Student: The target is 8-oxo-dGTP diphosphatase from Alphaproteobacteria: MTKPLVFVVAAALMDAQDRVLLARRPEGKSMAGLWEFPGGKVESGETPEAALCRELKEELQVEAAPGDLQSFNFASFDYPKFHLFMPLYILRVWKGEPVPLEGQAIEWVKPTDLKTYPAPPADIPLFEALSERF

The starting nanobody, numbered sequentially along its chain, is: DVQLVESGGGLVQPGGSLRLSCAASGFTISNHAMGWFRQAPGKEREFIGSIIAGSGIPFYAVSEKGRFTISRDNSKNTLYLQMNSLRPEDTAVYYCAANGARGGIVRQYWGQGTLVTVSS

Predicted structure:
Amino acid sequence: MTKPLVFVVAAALMDAQDRVLLARRPEGKSMAGLWEFPGGKVESGETPEAALCRELKEELQVEAAPGDLQSFNFASFDYPKFHLFMPLYILRVWKGEPVPLEGQAIEWVKPTDLKTYPAPPADIPLFEALSERF
Amino acid sequence: DVQLVESGGGLVQPGGSLRLSCAASGFTISNHAMGWFRQAPGKEREFIGSIIAGSGIPFYAVSEKGRFTISRDNSKNTLYLQMNSLRPEDTAVYYCAANGARGGIVRQYWGQGTLVTVSS
């Protein structure tokens, strides 16, 4: 009866100028061309923090420690086939320079400019929360 | 009118416990994802954890895992945060928030906050 719950963790990487890293979904996937926070699904047996660190390394070649993740907010959105729950963490400390490893485009975006990027419905309220805070 | 009112804050000694309440009016809390947040003096607001609509599955941030429990009582339309083993670092204003779903646009509604001070 109820739709499955999909649990996705996401990160707002913030640089020294308080810009936020966004990733544009590549062609051939649902919502192609939309800009979102880096992250991914939590896998079986994985903590949310471990999953996020794994995804950042896989997607961006960024190495982060779970203890450097700062919990910020969450999105909960009801898509046609599933319910998405997506906590967002702020990350200010990591090793490496972000490199797009999965065909995505990446951009550093001032929080006040986030509203100009087309985003998946679940990400929109998080863009708003960041722009209101920073 | 959507309204969230936090209560139960106060002064507590280190190692102590408090239960915070978030009474909701203007909507049915079981229909909305809800969360607890806190803001310590001079710090950014921090997400503590949440509870999803319907089934009420909770999520907890790493730093609060095991010490804090989120629950709700649908008959009282109230969200709770049980905080145990409190530390001075937990001193903050605590807020509840509800995620609304209006025509595909998700809004977040906030309470005024309740102050928790952990000090000897």

Tutor: Every structure and binding outcome we discuss is computed rather than measured.

Student: Could you tell me whether the S50R substitution tends to improve or spoil binding?

Tutor: It is predicted to spoil it badly. In the starting design, our first reference, Ser50 sits in the binder's CDR2 loop against target Phe74 and Phe85. With arginine, no reliable binding arrangement emerges. A long, charged side chain probably fits poorly beside those aromatic rings.

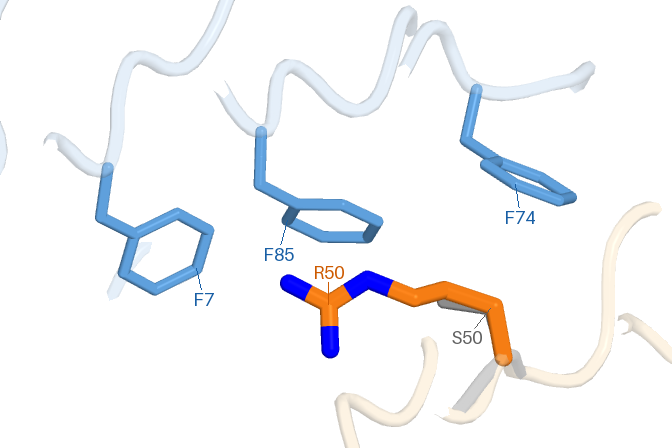
S50R laid onto the reference pose near target Phe7, Phe74 and Phe85, with the old side chain gray, the new one orange and target residues blue. Each close-up shows one of several predicted models, with close polar atoms joined by dashes; some don't hold up in repeat predictions, and the text doesn't count them.

Student: Does S50K make the nanobody bind better?

Tutor: No, predicted binding is far worse. Lysine also leaves the binder's placement uncertain. Like arginine, it brings length and positive charge where a small serine meets target Phe74 and Phe85, so either crowding or the cost of burying a charge could be responsible.

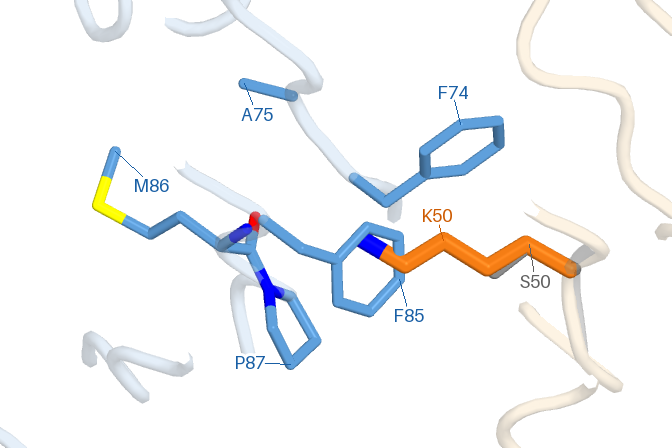
S50K laid onto the reference pose near target Phe74, Phe85 and Pro87.

Student: What does F59N do to the strength of the complex?

Tutor: It greatly weakens the modelled complex. Binder Phe59, in CDR2, nestles against target Phe7, Pro48, Phe85 and Pro87, a nonpolar patch well suited to a phenyl ring. The variant has no dependable pose, plausibly because asparagine is too small and polar to cover that surface.

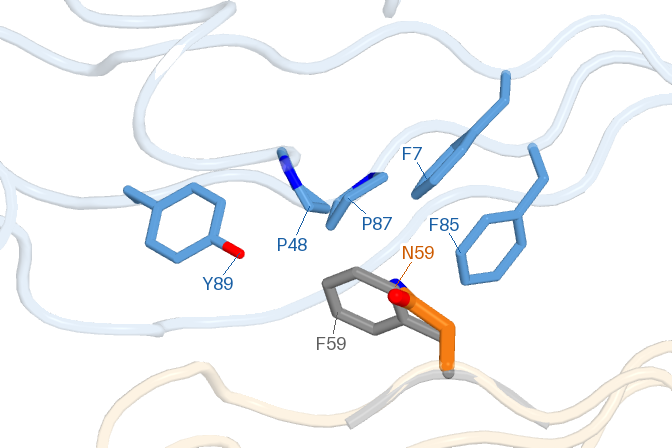
F59N laid onto the reference pose near target Phe7, Pro48, Phe85 and Pro87.

Student: Will the target be bound less tightly after G35Q+S50W?

Tutor: Yes, far less tightly, by prediction. Binder Gly35, in CDR1, only grazes target Phe74, the ring that binder Ser50 also meets. Enlarging both may crowd it, but the complex is too uncertain to show this, and neither substitution can be blamed alone.

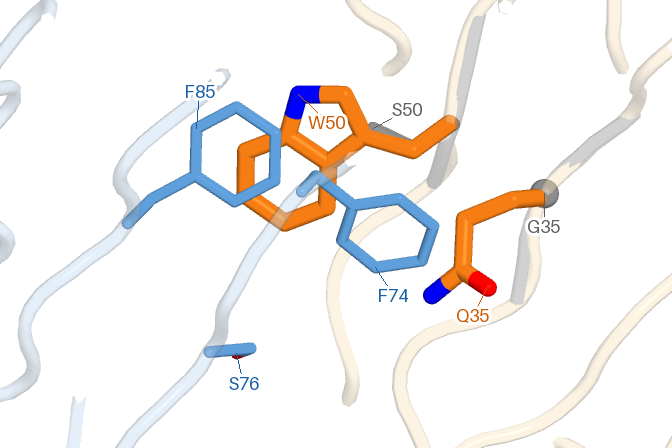
G35Q+S50W laid onto the reference pose near target Phe74, Ser76 and Phe85.

Student: I was wondering whether A33V+F59R makes this a weaker binder.

Tutor: Yes, it is expected to be much weaker. Binder Ala33, in CDR1, lightly brushes target Phe74 and Ser76, whereas Phe59 covers the nonpolar patch. The variant cannot be placed reliably. A charge on that patch is a likely problem, though the valine may contribute.

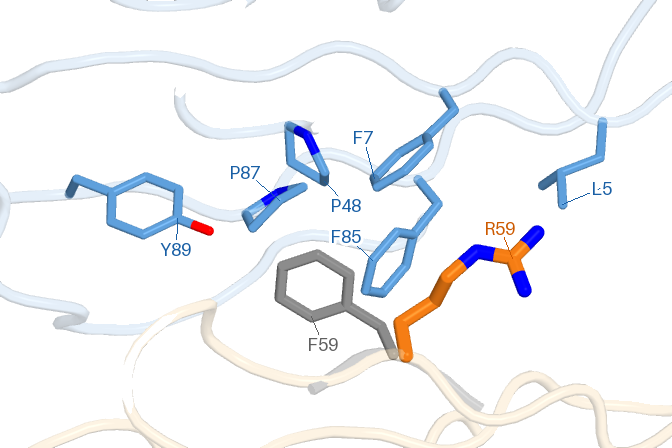
F59R laid onto the reference pose near target Phe7, Pro48, Phe85 and Pro87.

Student: Does A101Q tend to improve or spoil binding?

Tutor: It improves predicted binding greatly, and this variant becomes the reference. Binder Ala101, in CDR3, has no lasting contact with the target. Glutamine reaches target Phe77 and Asp78, lying against both and hydrogen bonding to the Asp78 backbone. Its length and neutral amide seem to extend the interface to a spot alanine cannot reach.

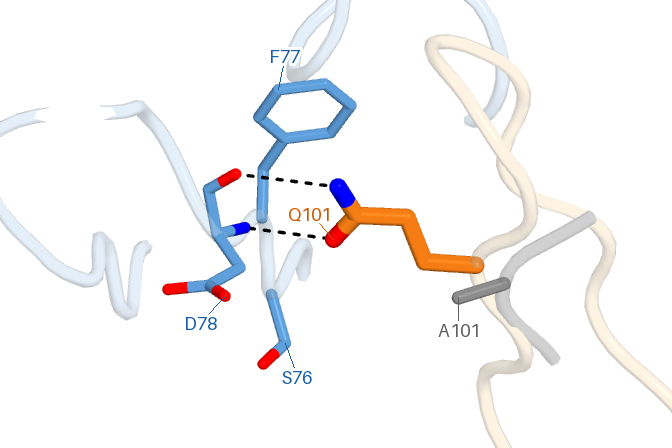
A101Q with target Ser76, Phe77 and Asp78.

Student: Quick question: does Q101E make it bind better?

Tutor: No, computed binding falls sharply. Glutamate loses the contacts with target Phe77 and Asp78, and a contact gained between binder Val62 and target Glu49 does not compensate. Although shaped much like glutamine, its charged side chain cannot donate a hydrogen bond and is probably repelled by Asp78.

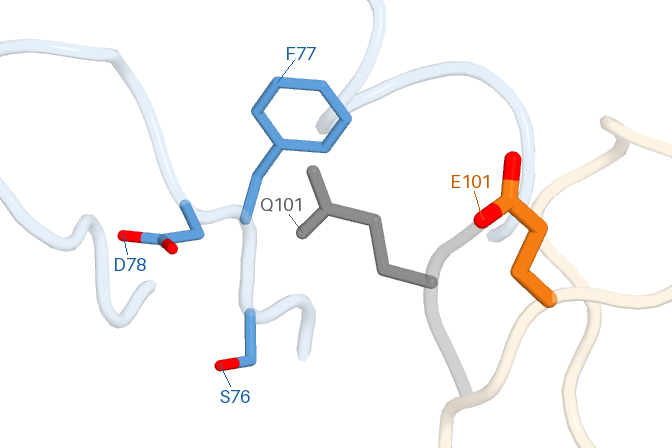
Q101E with target Ser76, Phe77 and Asp78.

Student: How does G35A+S55T affect the strength of the complex?

Tutor: The prediction is a far weaker complex. In the reference, binder Gly35 just reaches target Phe74, while Ser55, in CDR2, has no consistent partner. The variant finds no convincing pose. Even a methyl group at position 35 may be too much, although this pair does not isolate it.

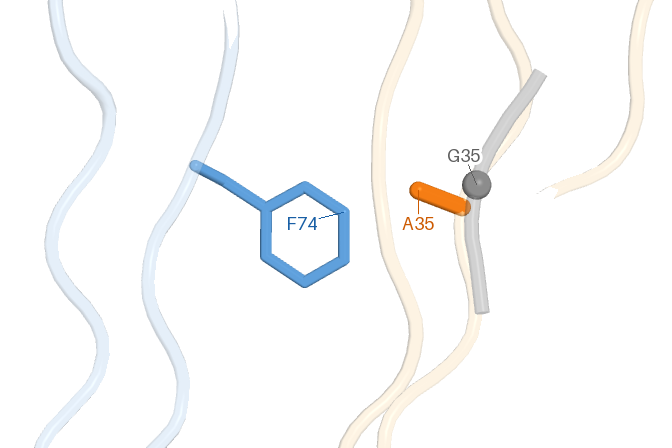
G35A with target Phe74.

Student: Will the target be held less tightly after F59W?

Tutor: Yes, much less tightly in the model. Tryptophan keeps target Phe85 and Pro87 and adds Tyr89, but gives up Phe7 and Pro48. Binder framework residue Phe47 also loses its backbone hydrogen bonding to target Ser71 and its packing against Asn73. Binder Ala33, Ala53 and Val62 gain contacts, yet the larger ring appears to shift the interface into a poorer fit.

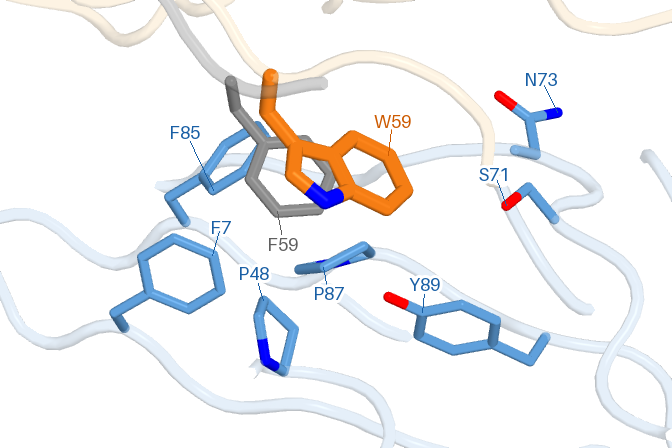
F59W with target Phe7, Pro48, Ser71, Asn73, Phe85, Pro87 and Tyr89.

Student: Might you tell me if F59D makes this a weaker binder?

Tutor: Yes, a far weaker one is predicted. No trustworthy pose remains when aspartate replaces the ring facing target Phe7, Pro48, Phe85 and Pro87. Taken with asparagine, arginine and tryptophan, this suggests that the patch prefers both the nonpolar character and the size of phenylalanine.

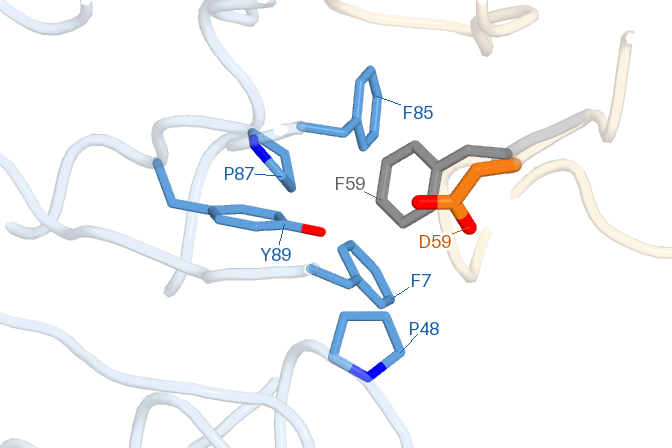
F59D laid onto the reference pose near target Phe7, Pro48, Phe85 and Pro87.

Student: Would A33S+P58V tend to improve or spoil binding?

Tutor: It improves computed binding, and both substitutions join Gln101 in the reference. Binder Ala33 rests against target Phe74 in the outgoing reference, while serine instead hydrogen bonds to target Ser76. Position 58, in CDR2, makes no persistent contact as proline or valine. The new hydrogen bond is an appealing explanation, but the credit cannot be divided.

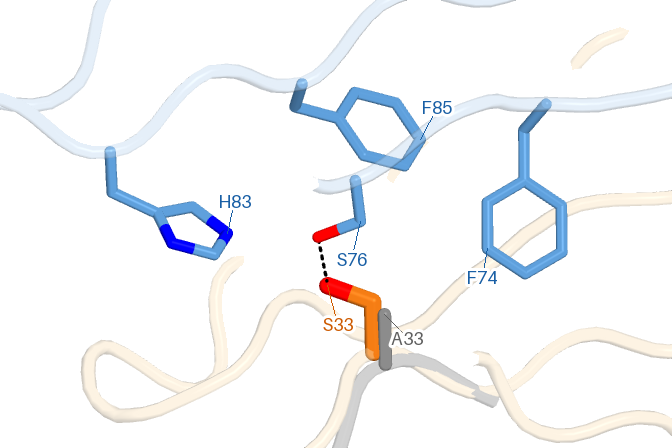
A33S with target Phe74, Ser76, His83 and Phe85.

Student: Does S50V+N99W give better binding?

Tutor: No, modelled binding is far worse. Binder Ser50 now touches target Phe85, and valine adds Phe74. In CDR3, Asn99 lies against target Phe74 and hydrogen bonds to its backbone. Tryptophan spreads over target Phe74, Ala75, Ser76 and Pro125 but forfeits that bond. The lost bond, or excess bulk at either position, may outweigh the added contact.

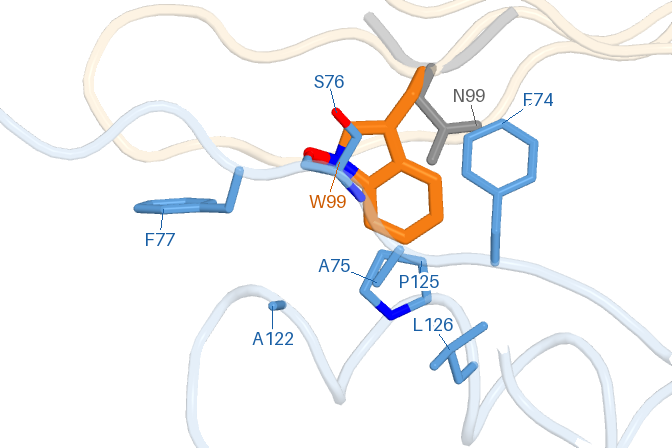
N99W with target Phe74, Ala75, Ser76 and Pro125.

Student: What does G35I do to the strength of the complex?

Tutor: It weakens it severely, according to the prediction. Glycine's glancing contact with target Phe74 gives way to a complex with no settled arrangement. This time position 35 changes alone, supporting the inference from the glutamine and alanine variants that there is little room for a side chain.

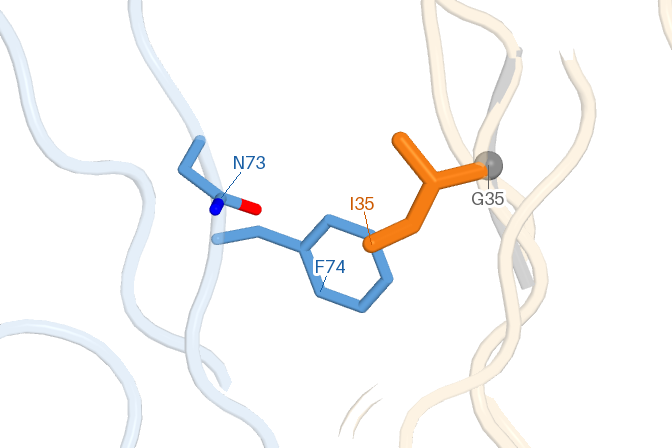
G35I laid onto the reference pose near target Asn73 and Phe74.

Student: Will the target be bound less tightly after G100V?

Tutor: No, it is predicted to be bound more tightly, so Val100 enters the reference. Neither glycine nor valine at this CDR3 position holds a steady contact with the target, so the contacts do not explain the gain. Valine might restrict the loop's flexibility between binder Asn99 and Gln101, but that is conjecture.

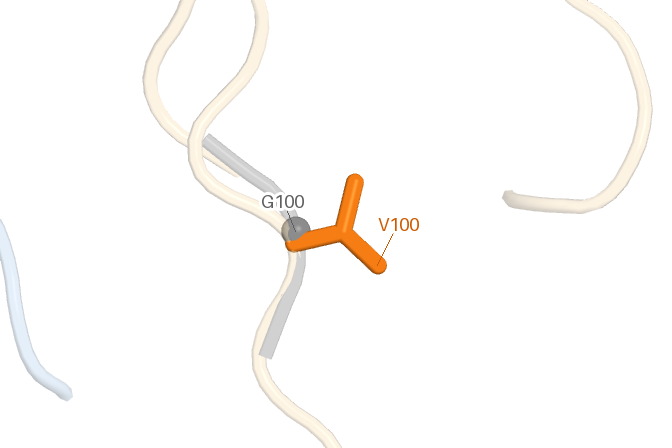
G100V, with no target residue close enough to be drawn.

Student: I wonder whether A53T+V106F makes this a weaker binder.

Tutor: Yes, much weaker in the computation. In CDR2, threonine loses Ala53's faint touch on target His83. In CDR3, Val106 sits against target Phe77 and Pro125, and phenylalanine adds Ser76 and Ala122. Binder Ser50 gains target Phe74, but Phe47 loses a backbone hydrogen bond to target Ser71, and Gln101 its packing against target Asp78. The ring may wedge the partners out of alignment, though its effect is not isolated.

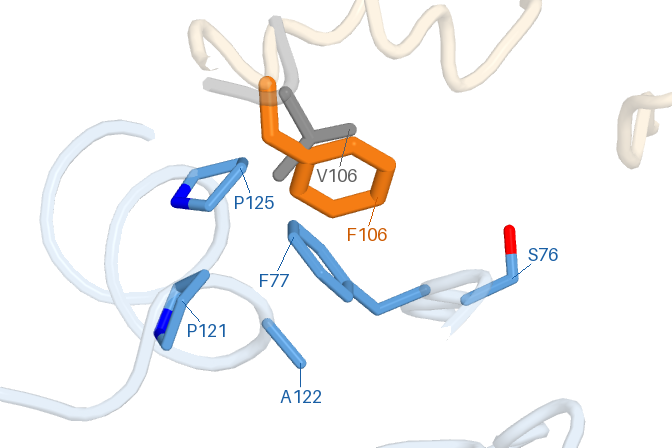
V106F with target Ser76, Phe77, Ala122 and Pro125.

Student: Could you tell me whether V106I tends to improve or spoil binding?

Tutor: It seems to do neither in the prediction, so the reference keeps Val106. Isoleucine meets the same target residues, Phe77 and Pro125, and binder Asn99 gains a hydrogen bond to target Ser76 without evident benefit. A slightly larger aliphatic side chain appears to be tolerated here.

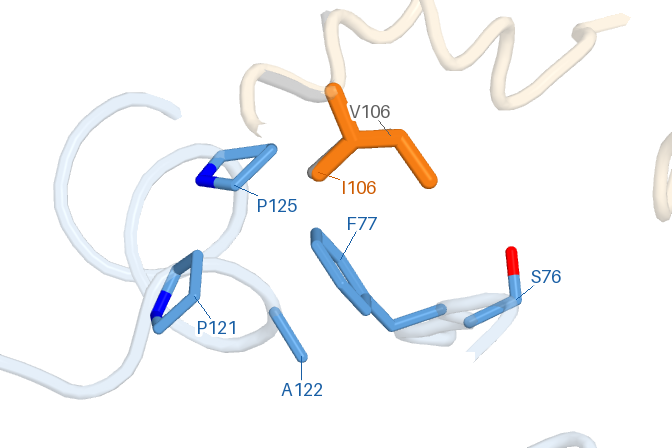
V106I with target Ser76, Phe77 and Pro125.

Student: Which design comes out best overall?

Tutor: The one carrying A33S+P58V+G100V+A101Q, which has a confidently modelled interface and is predicted to bind far better than the start: DVQLVESGGGLVQPGGSLRLSCAASGFTISNHSMGWFRQAPGKEREFIGSIIAGSGIVFYAVSEKGRFTISRDNSKNTLYLQMNSLRPEDTAVYYCAANVQRGGIVRQYWGQGTLVTVSS

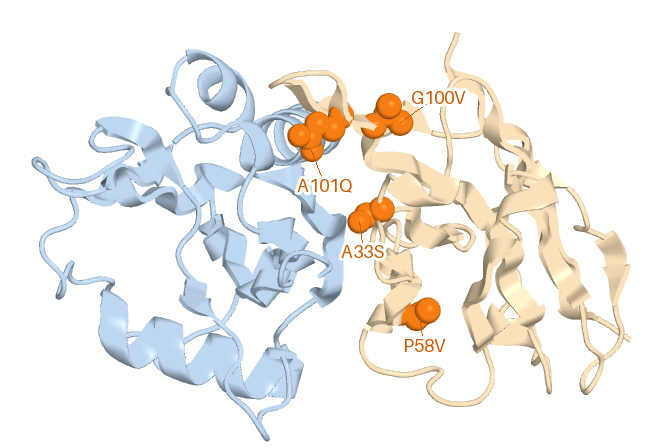
The whole final complex, with the target pale blue, the binder pale orange and the side chains that differ from the start as orange spheres.

Student: What does this target want from a binder?

Tutor: The predictions favor a closely fitted nonpolar core. Binder Phe59 covers target Phe7, Pro48, Phe85 and Pro87, while Ile52 meets target Leu5 and Phe85. Framework Phe37 and Phe47 lie against target Asn73 and Phe74. Of these binder residues, only Phe59 is varied here.

Around that core they favor hydrogen bonds: from the neutral amides of binder Asn99 and Gln101 to the target backbone at Phe74 and Asp78, from the Phe47 backbone to target Ser71, and from Gln108 to target Asn73. Binder Glu44 also forms a salt bridge with target Arg133 in the final model.

They favor keeping the binder's Gly35 and Ser50 small, with valine at 100, valine or isoleucine at 106, and Ser33 together with Val58. They disfavor polar or oversized residues at 59, a negative charge at 101, and added bulk near target Phe74. Variants that gain packing while losing backbone hydrogen bonds consistently fare worse in these predictions.